The binder covers a mixed surface on a mammalian glycerol-3-phosphate phosphatase, where helices and loops present a hydrophobic patch bordered by charged and polar side chains.

The target sequence: MAEAEAGGDEARCVRLSAERAKLLLAEVDTLLFDCDGVLWRGETAVPGAPETLRALRARGKRLGFITNNSSKTRTAYAEKLRRLGFGGPVGPEAGLEVFGTAYCSALYLRQRLAGVPDPKAYVLGSPALAAELEAVGVTSVGVGPDVLHGDGPSDWLAVPLEPDVRAVVVGFDPHFSYMKLTKAVRYLQQPDCLLVGTNMDNRLPLENGRFIAGTGCLVRAVEMAAQRQADIIGKPSRFIFDCVSQEYGINPERTVMVGDRLDTDILLGSTCSLKTILTLTGVSSLEDVKSNQESDCMFKKKMVPDFYVDSIADLLPALQG

The starting minibinder, 63 residues long: MFEIVEFYSKLIEDEREMLLDFLDRVESGDPDYLSEEEIERFGRRNPELERLIRNFIERHRGR

All structures and binding outcomes here are computational estimates, and none has been measured. Each round makes swaps in the current lead, the best design so far. Residues numbered 200 or above are the target's, and the others are the binder's.

Does affinity improve with serine in place of Phe2, which grazes Arg238, and phenylalanine in place of Arg16, which forms a salt bridge with Asp263 near Arg261? No, predicted affinity drops sharply. The variant cannot be placed on the target with confidence. Losing the salt bridge may be responsible, though either swap could contribute.

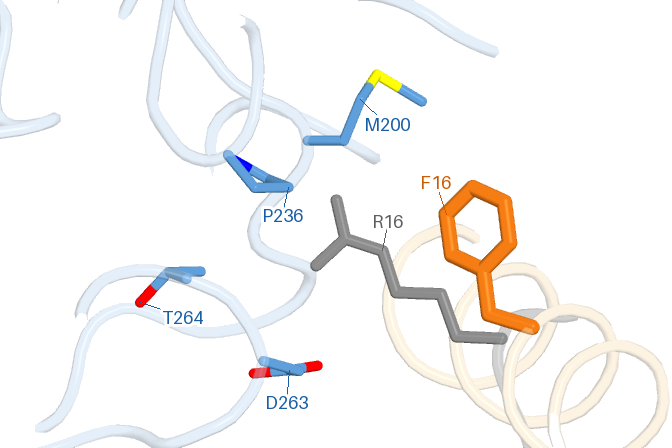
Phenylalanine in place of Arg16, overlaid on the earlier pose near Asp263 and Thr264, with the old side chain gray, the new one orange and target residues blue. The close-ups each come from a single predicted structure, whose polar contacts are dashed; the description keeps to bonds found in a majority of the models.

Suppose we need a binder at least as good as the current lead. Do aspartate in place of Glu13, which brushes Asn202, and tyrosine in place of Phe56, which has no steady contact, clear that bar? Yes, the variant is predicted to surpass it, and both swaps are kept. Asp13 rests against Asn202 and forms a salt bridge with Arg261, while Tyr56 makes no lasting contact. The shorter acid may position its charge better.

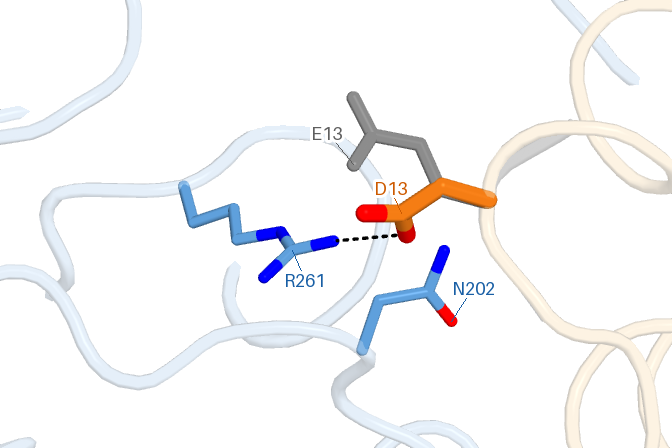
Aspartate in place of Glu13, beside Asn202 and Arg261.

Is binding strength sacrificed with leucine in place of Ile4, which lies against Phe299, and phenylalanine in place of Leu49, which has no steady contact? No, computed strength improves, and both swaps carry forward. Leu4 still meets Phe299 and Phe49 stays off the target, so the contacts do not explain the gain.

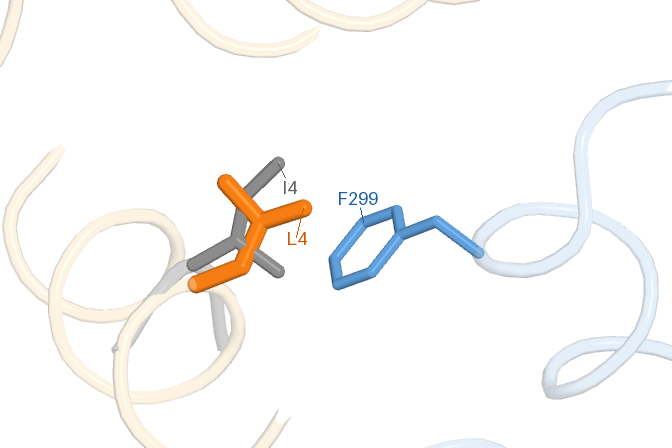
Leucine in place of Ile4, beside Phe299.

Can affinity be raised by aspartate in place of Glu27, which rests on Asp296 and Cys297, and isoleucine in place of Leu52, which has no regular partner on the target? No, predicted affinity is about steady, and the current lead stays. Asp27 keeps both neighbors and hydrogen-bonds to the Met298 backbone, while Ile52 remains uninvolved. Either acid seems to fit at position 27.

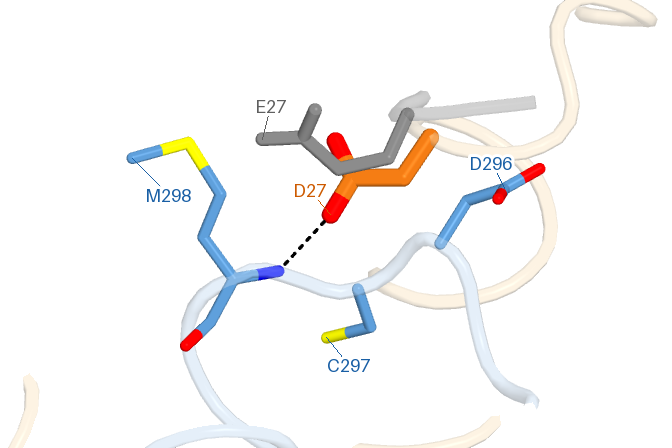
Aspartate in place of Glu27, with Asp296, Cys297 and Met298.

Is the binder at least as good with glycine in place of Ser9, which sits against Pro236 and Ser237, and glutamine in place of Glu15, which pairs with Arg220? No, it is predicted to fall short. Both new residues only skim the target, and Lys10 loses its backbone hydrogen bond to Arg220. Neutral glutamine cannot form the salt bridge, and glycine may loosen the first helix.

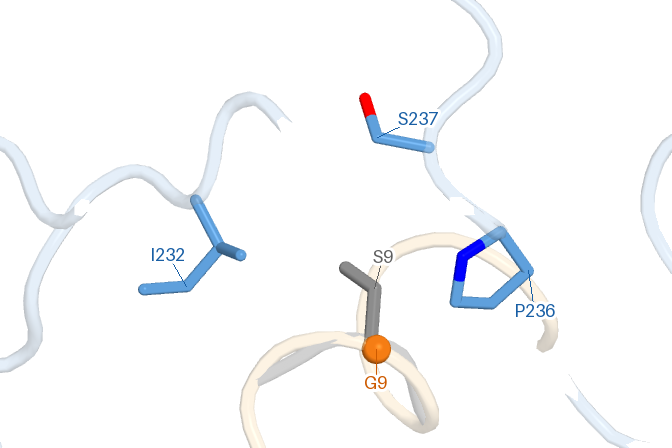
Glycine in place of Ser9, near Ile232, Pro236 and Ser237.

Does it cost strength to put lysine in place of Leu4, against Phe299, and phenylalanine in place of Tyr8, which hydrogen-bonds to Asp263 and touches Leu267, Phe299 and Met303? Yes, modelled strength is sacrificed. Phe8 loses the hydrogen bond and the Met303 contact, while Lys4 still meets Phe299. The missing hydroxyl, or a charge beside the hydrophobic patch, could explain the loss.

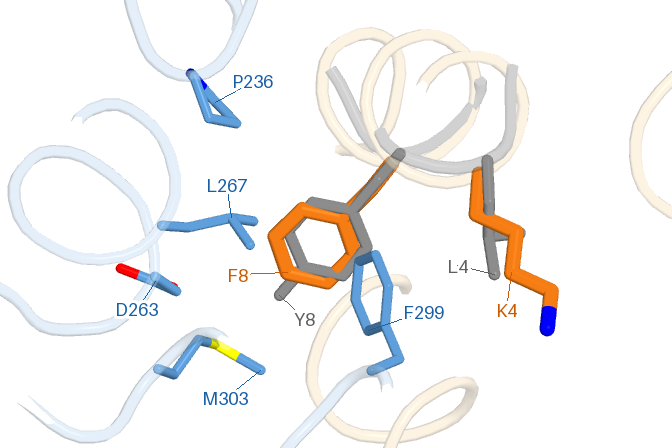
Phenylalanine in place of Tyr8 and lysine in place of Leu4, near Asp263, Leu267 and Phe299.

Would affinity rise with tryptophan in place of Leu11, which brushes Met200 and Arg220, and phenylalanine in place of Tyr56, which now grazes Cys297 and Met298? No, predicted affinity falls steeply. Trp11 makes only glancing contacts and Phe56 no steady ones. Lys10 and Ile12 both lose hold of Arg220, suggesting that the bulky ring disturbs the binder's loop.

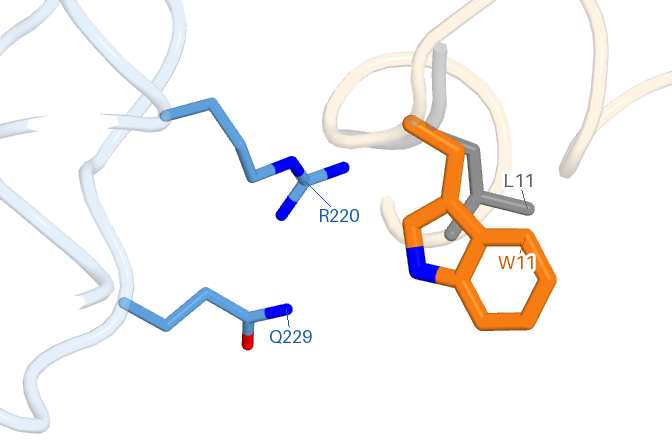
Tryptophan in place of Leu11, near Arg220 and Gln229.

Can the binder match the current lead with aspartate in place of Glu6, which hydrogen-bonds to Ser237 and the Arg238 backbone, and tyrosine in place of Ser9, against Pro236 and Ser237? No, it is predicted to fall far short. No reliable binding arrangement emerges. Aspartate may be too short for those bonds, or tyrosine too large for the space.

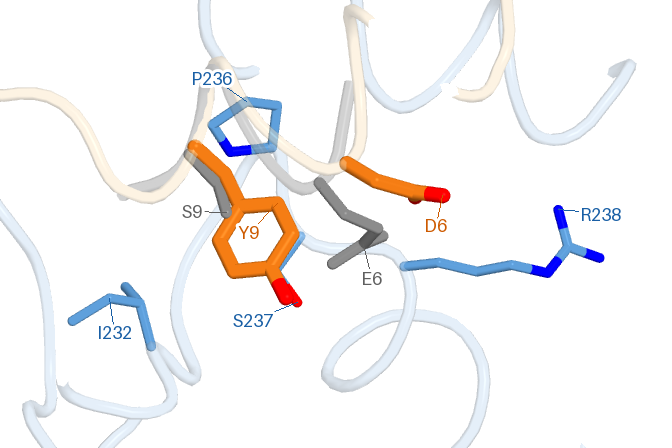
Tyrosine in place of Ser9 and aspartate in place of Glu6, with Pro236, Ser237 and Arg238.

Is strength given up with serine in place of Glu15, the partner of Arg220, and glutamine in place of Glu27, beside Asp296 and Cys297? Yes, computed strength suffers badly. Gln27 keeps its neighbors, but Ser15 leaves the interface, and Lys10 again loses its bond to Arg220. As with glutamine at position 15, the missing salt bridge is a likely cause.

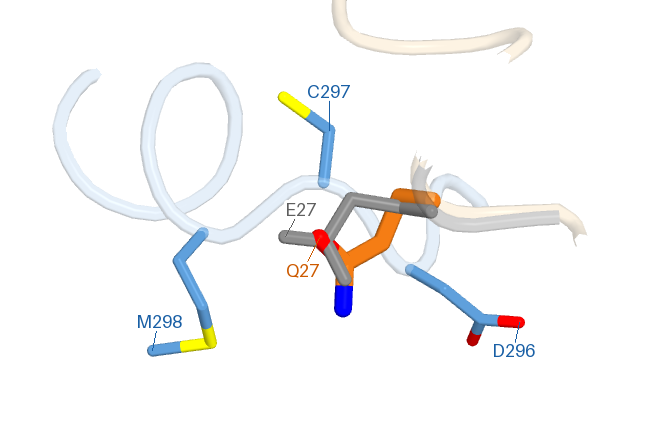
Glutamine in place of Glu27, with Asp296, Cys297 and Met298.

Does affinity benefit from phenylalanine in place of Leu19, which has no steady contact, and glutamate in place of Asp24, which bonds to Ser295 and Lys300? Yes, predicted affinity improves, and this becomes the current lead. Glu24 keeps the hydrogen bond and salt bridge, Phe19 stays off the target, and Tyr8 slips from Met303. These contacts leave the gain unexplained.

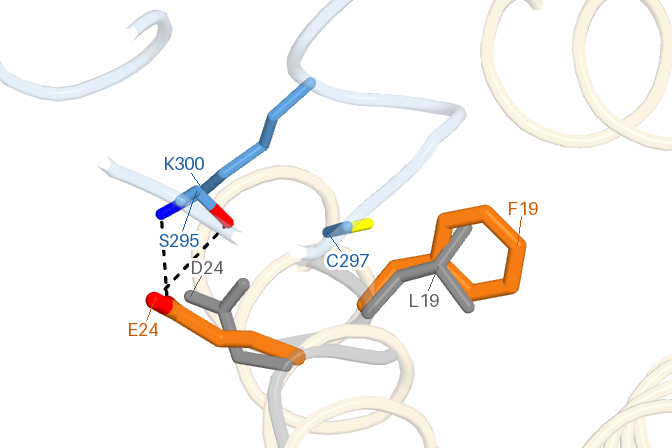
Glutamate in place of Asp24 and phenylalanine in place of Leu19, with Ser295, Cys297 and Lys300.

Do we still clear the bar with lysine in place of Glu6, bonded to Ser237 and Arg238, and isoleucine in place of Leu11, lightly touching Met200 and Arg220? No, the model has it falling short. Ile11 touches just as lightly, Lys6 finds no steady partner, and the Lys10 bond to Arg220 disappears. Lysine cannot accept hydrogen bonds as glutamate does, and Arg238 may repel it.

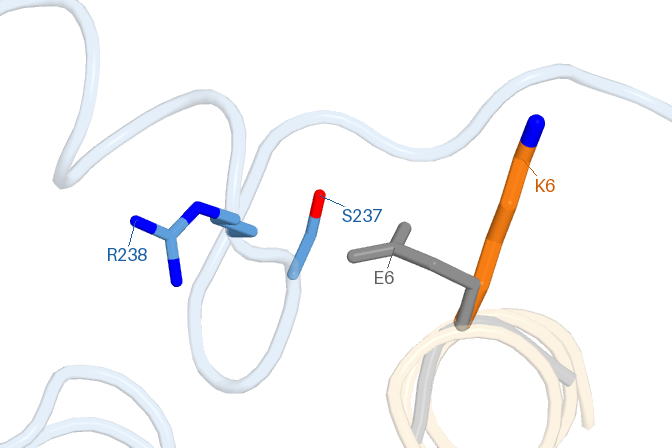
Lysine in place of Glu6, near Ser237 and Arg238.

Does binding weaken with threonine in place of Val5, nestled among Pro236, Leu267, Thr271 and Phe299, and tryptophan in place of Leu23, against Cys297 and Phe299? Yes, predicted strength is lost. Thr5 gains a hydrogen bond to Thr271 but leaves Phe299, and Trp23 merely grazes its neighbors. Snug hydrophobic packing probably matters more here than the added bond.

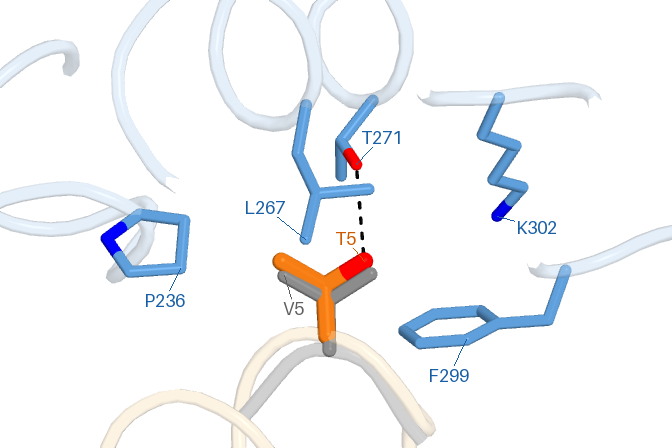
Threonine in place of Val5, among Pro236, Leu267, Thr271 and Phe299.

Is affinity higher with alanine in place of Val5, in that same hydrophobic niche, and phenylalanine in place of Leu11, at the fringe of Met200 and Arg220? No, computed affinity is far lower. Ala5 no longer reaches Pro236 or Thr271, and Phe11 still makes only faint contact. An underfilled niche is a plausible cause, although every variant that replaces Leu11 also fares worse.

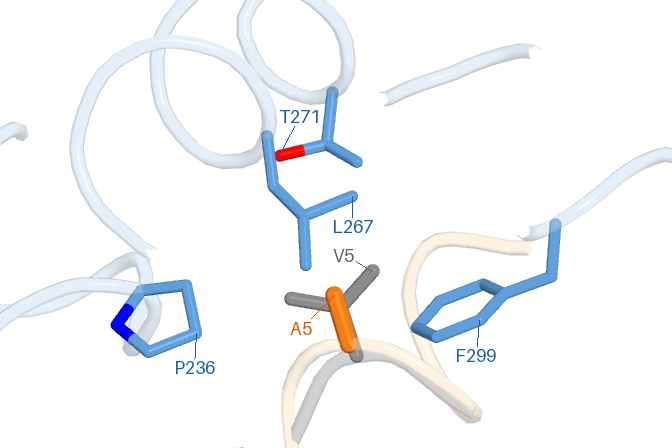
Alanine in place of Val5, with Pro236, Leu267, Thr271 and Phe299.

Does the binder hold its own with methionine in place of Phe2, now against Thr271, and leucine in place of Ile12, against Arg220? Yes, it roughly matches the current lead in the prediction, without displacing it. Met2 shifts to Arg238, Leu12 adds Met200, Asn202 and Gly216, and Val5 leaves Thr271. The gains and losses may cancel.

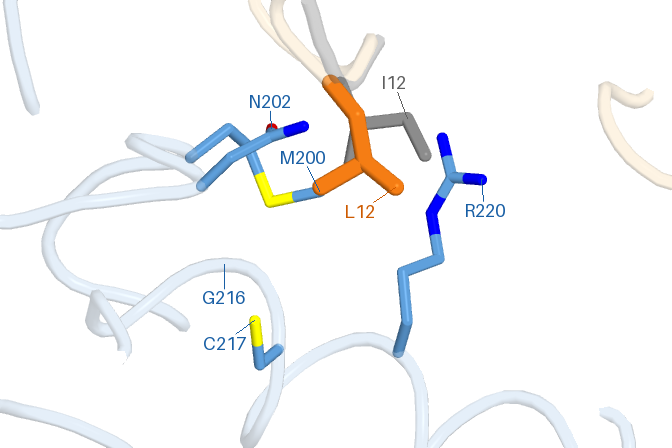
Leucine in place of Ile12, with Met200, Asn202, Gly216 and Arg220.

The best design comes from the tenth round and carries Leu4, Asp13, Phe19, Glu24, Phe49 and Tyr56. It is predicted to bind far better than the start, with a confidently modelled interface.

Its sequence: MFELVEFYSKLIDDEREMFLDFLERVESGDPDYLSEEEIERFGRRNPEFERLIRNYIERHRGR

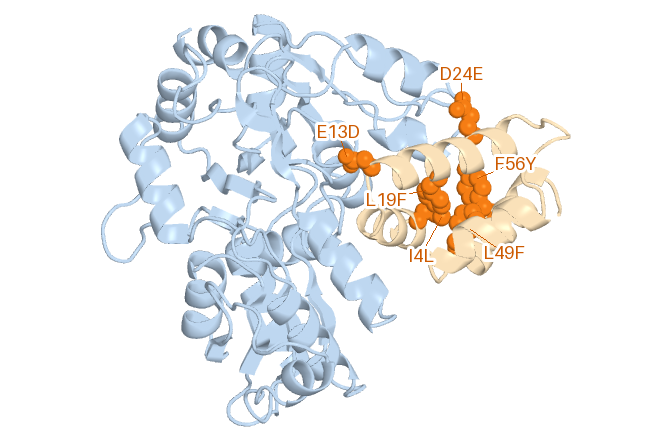
The final complex, with the target pale blue, the binder pale orange and the side chains that differ from the start as orange spheres.

Since every round pairs its swaps, lessons about single positions remain inferences. The predictions favor a binder that covers the target's Leu267 and Phe299 patch with Leu4, Val5, Tyr8, Leu20 and Leu23, with the Tyr8 hydroxyl reaching Asp263. Around that core they favor complementary polar groups: Glu6 at Ser237 and Arg238, Asp13 at Arg261, Glu15 at Arg220, Arg16 at Asp263 and Glu24 at Lys300. Small Ser9 appears to suit Pro236, and either acid serves at position 27. They argue against removing those charges, shortening Glu6, making Val5 smaller or polar, replacing Leu11, or putting large rings at positions 9 and 23.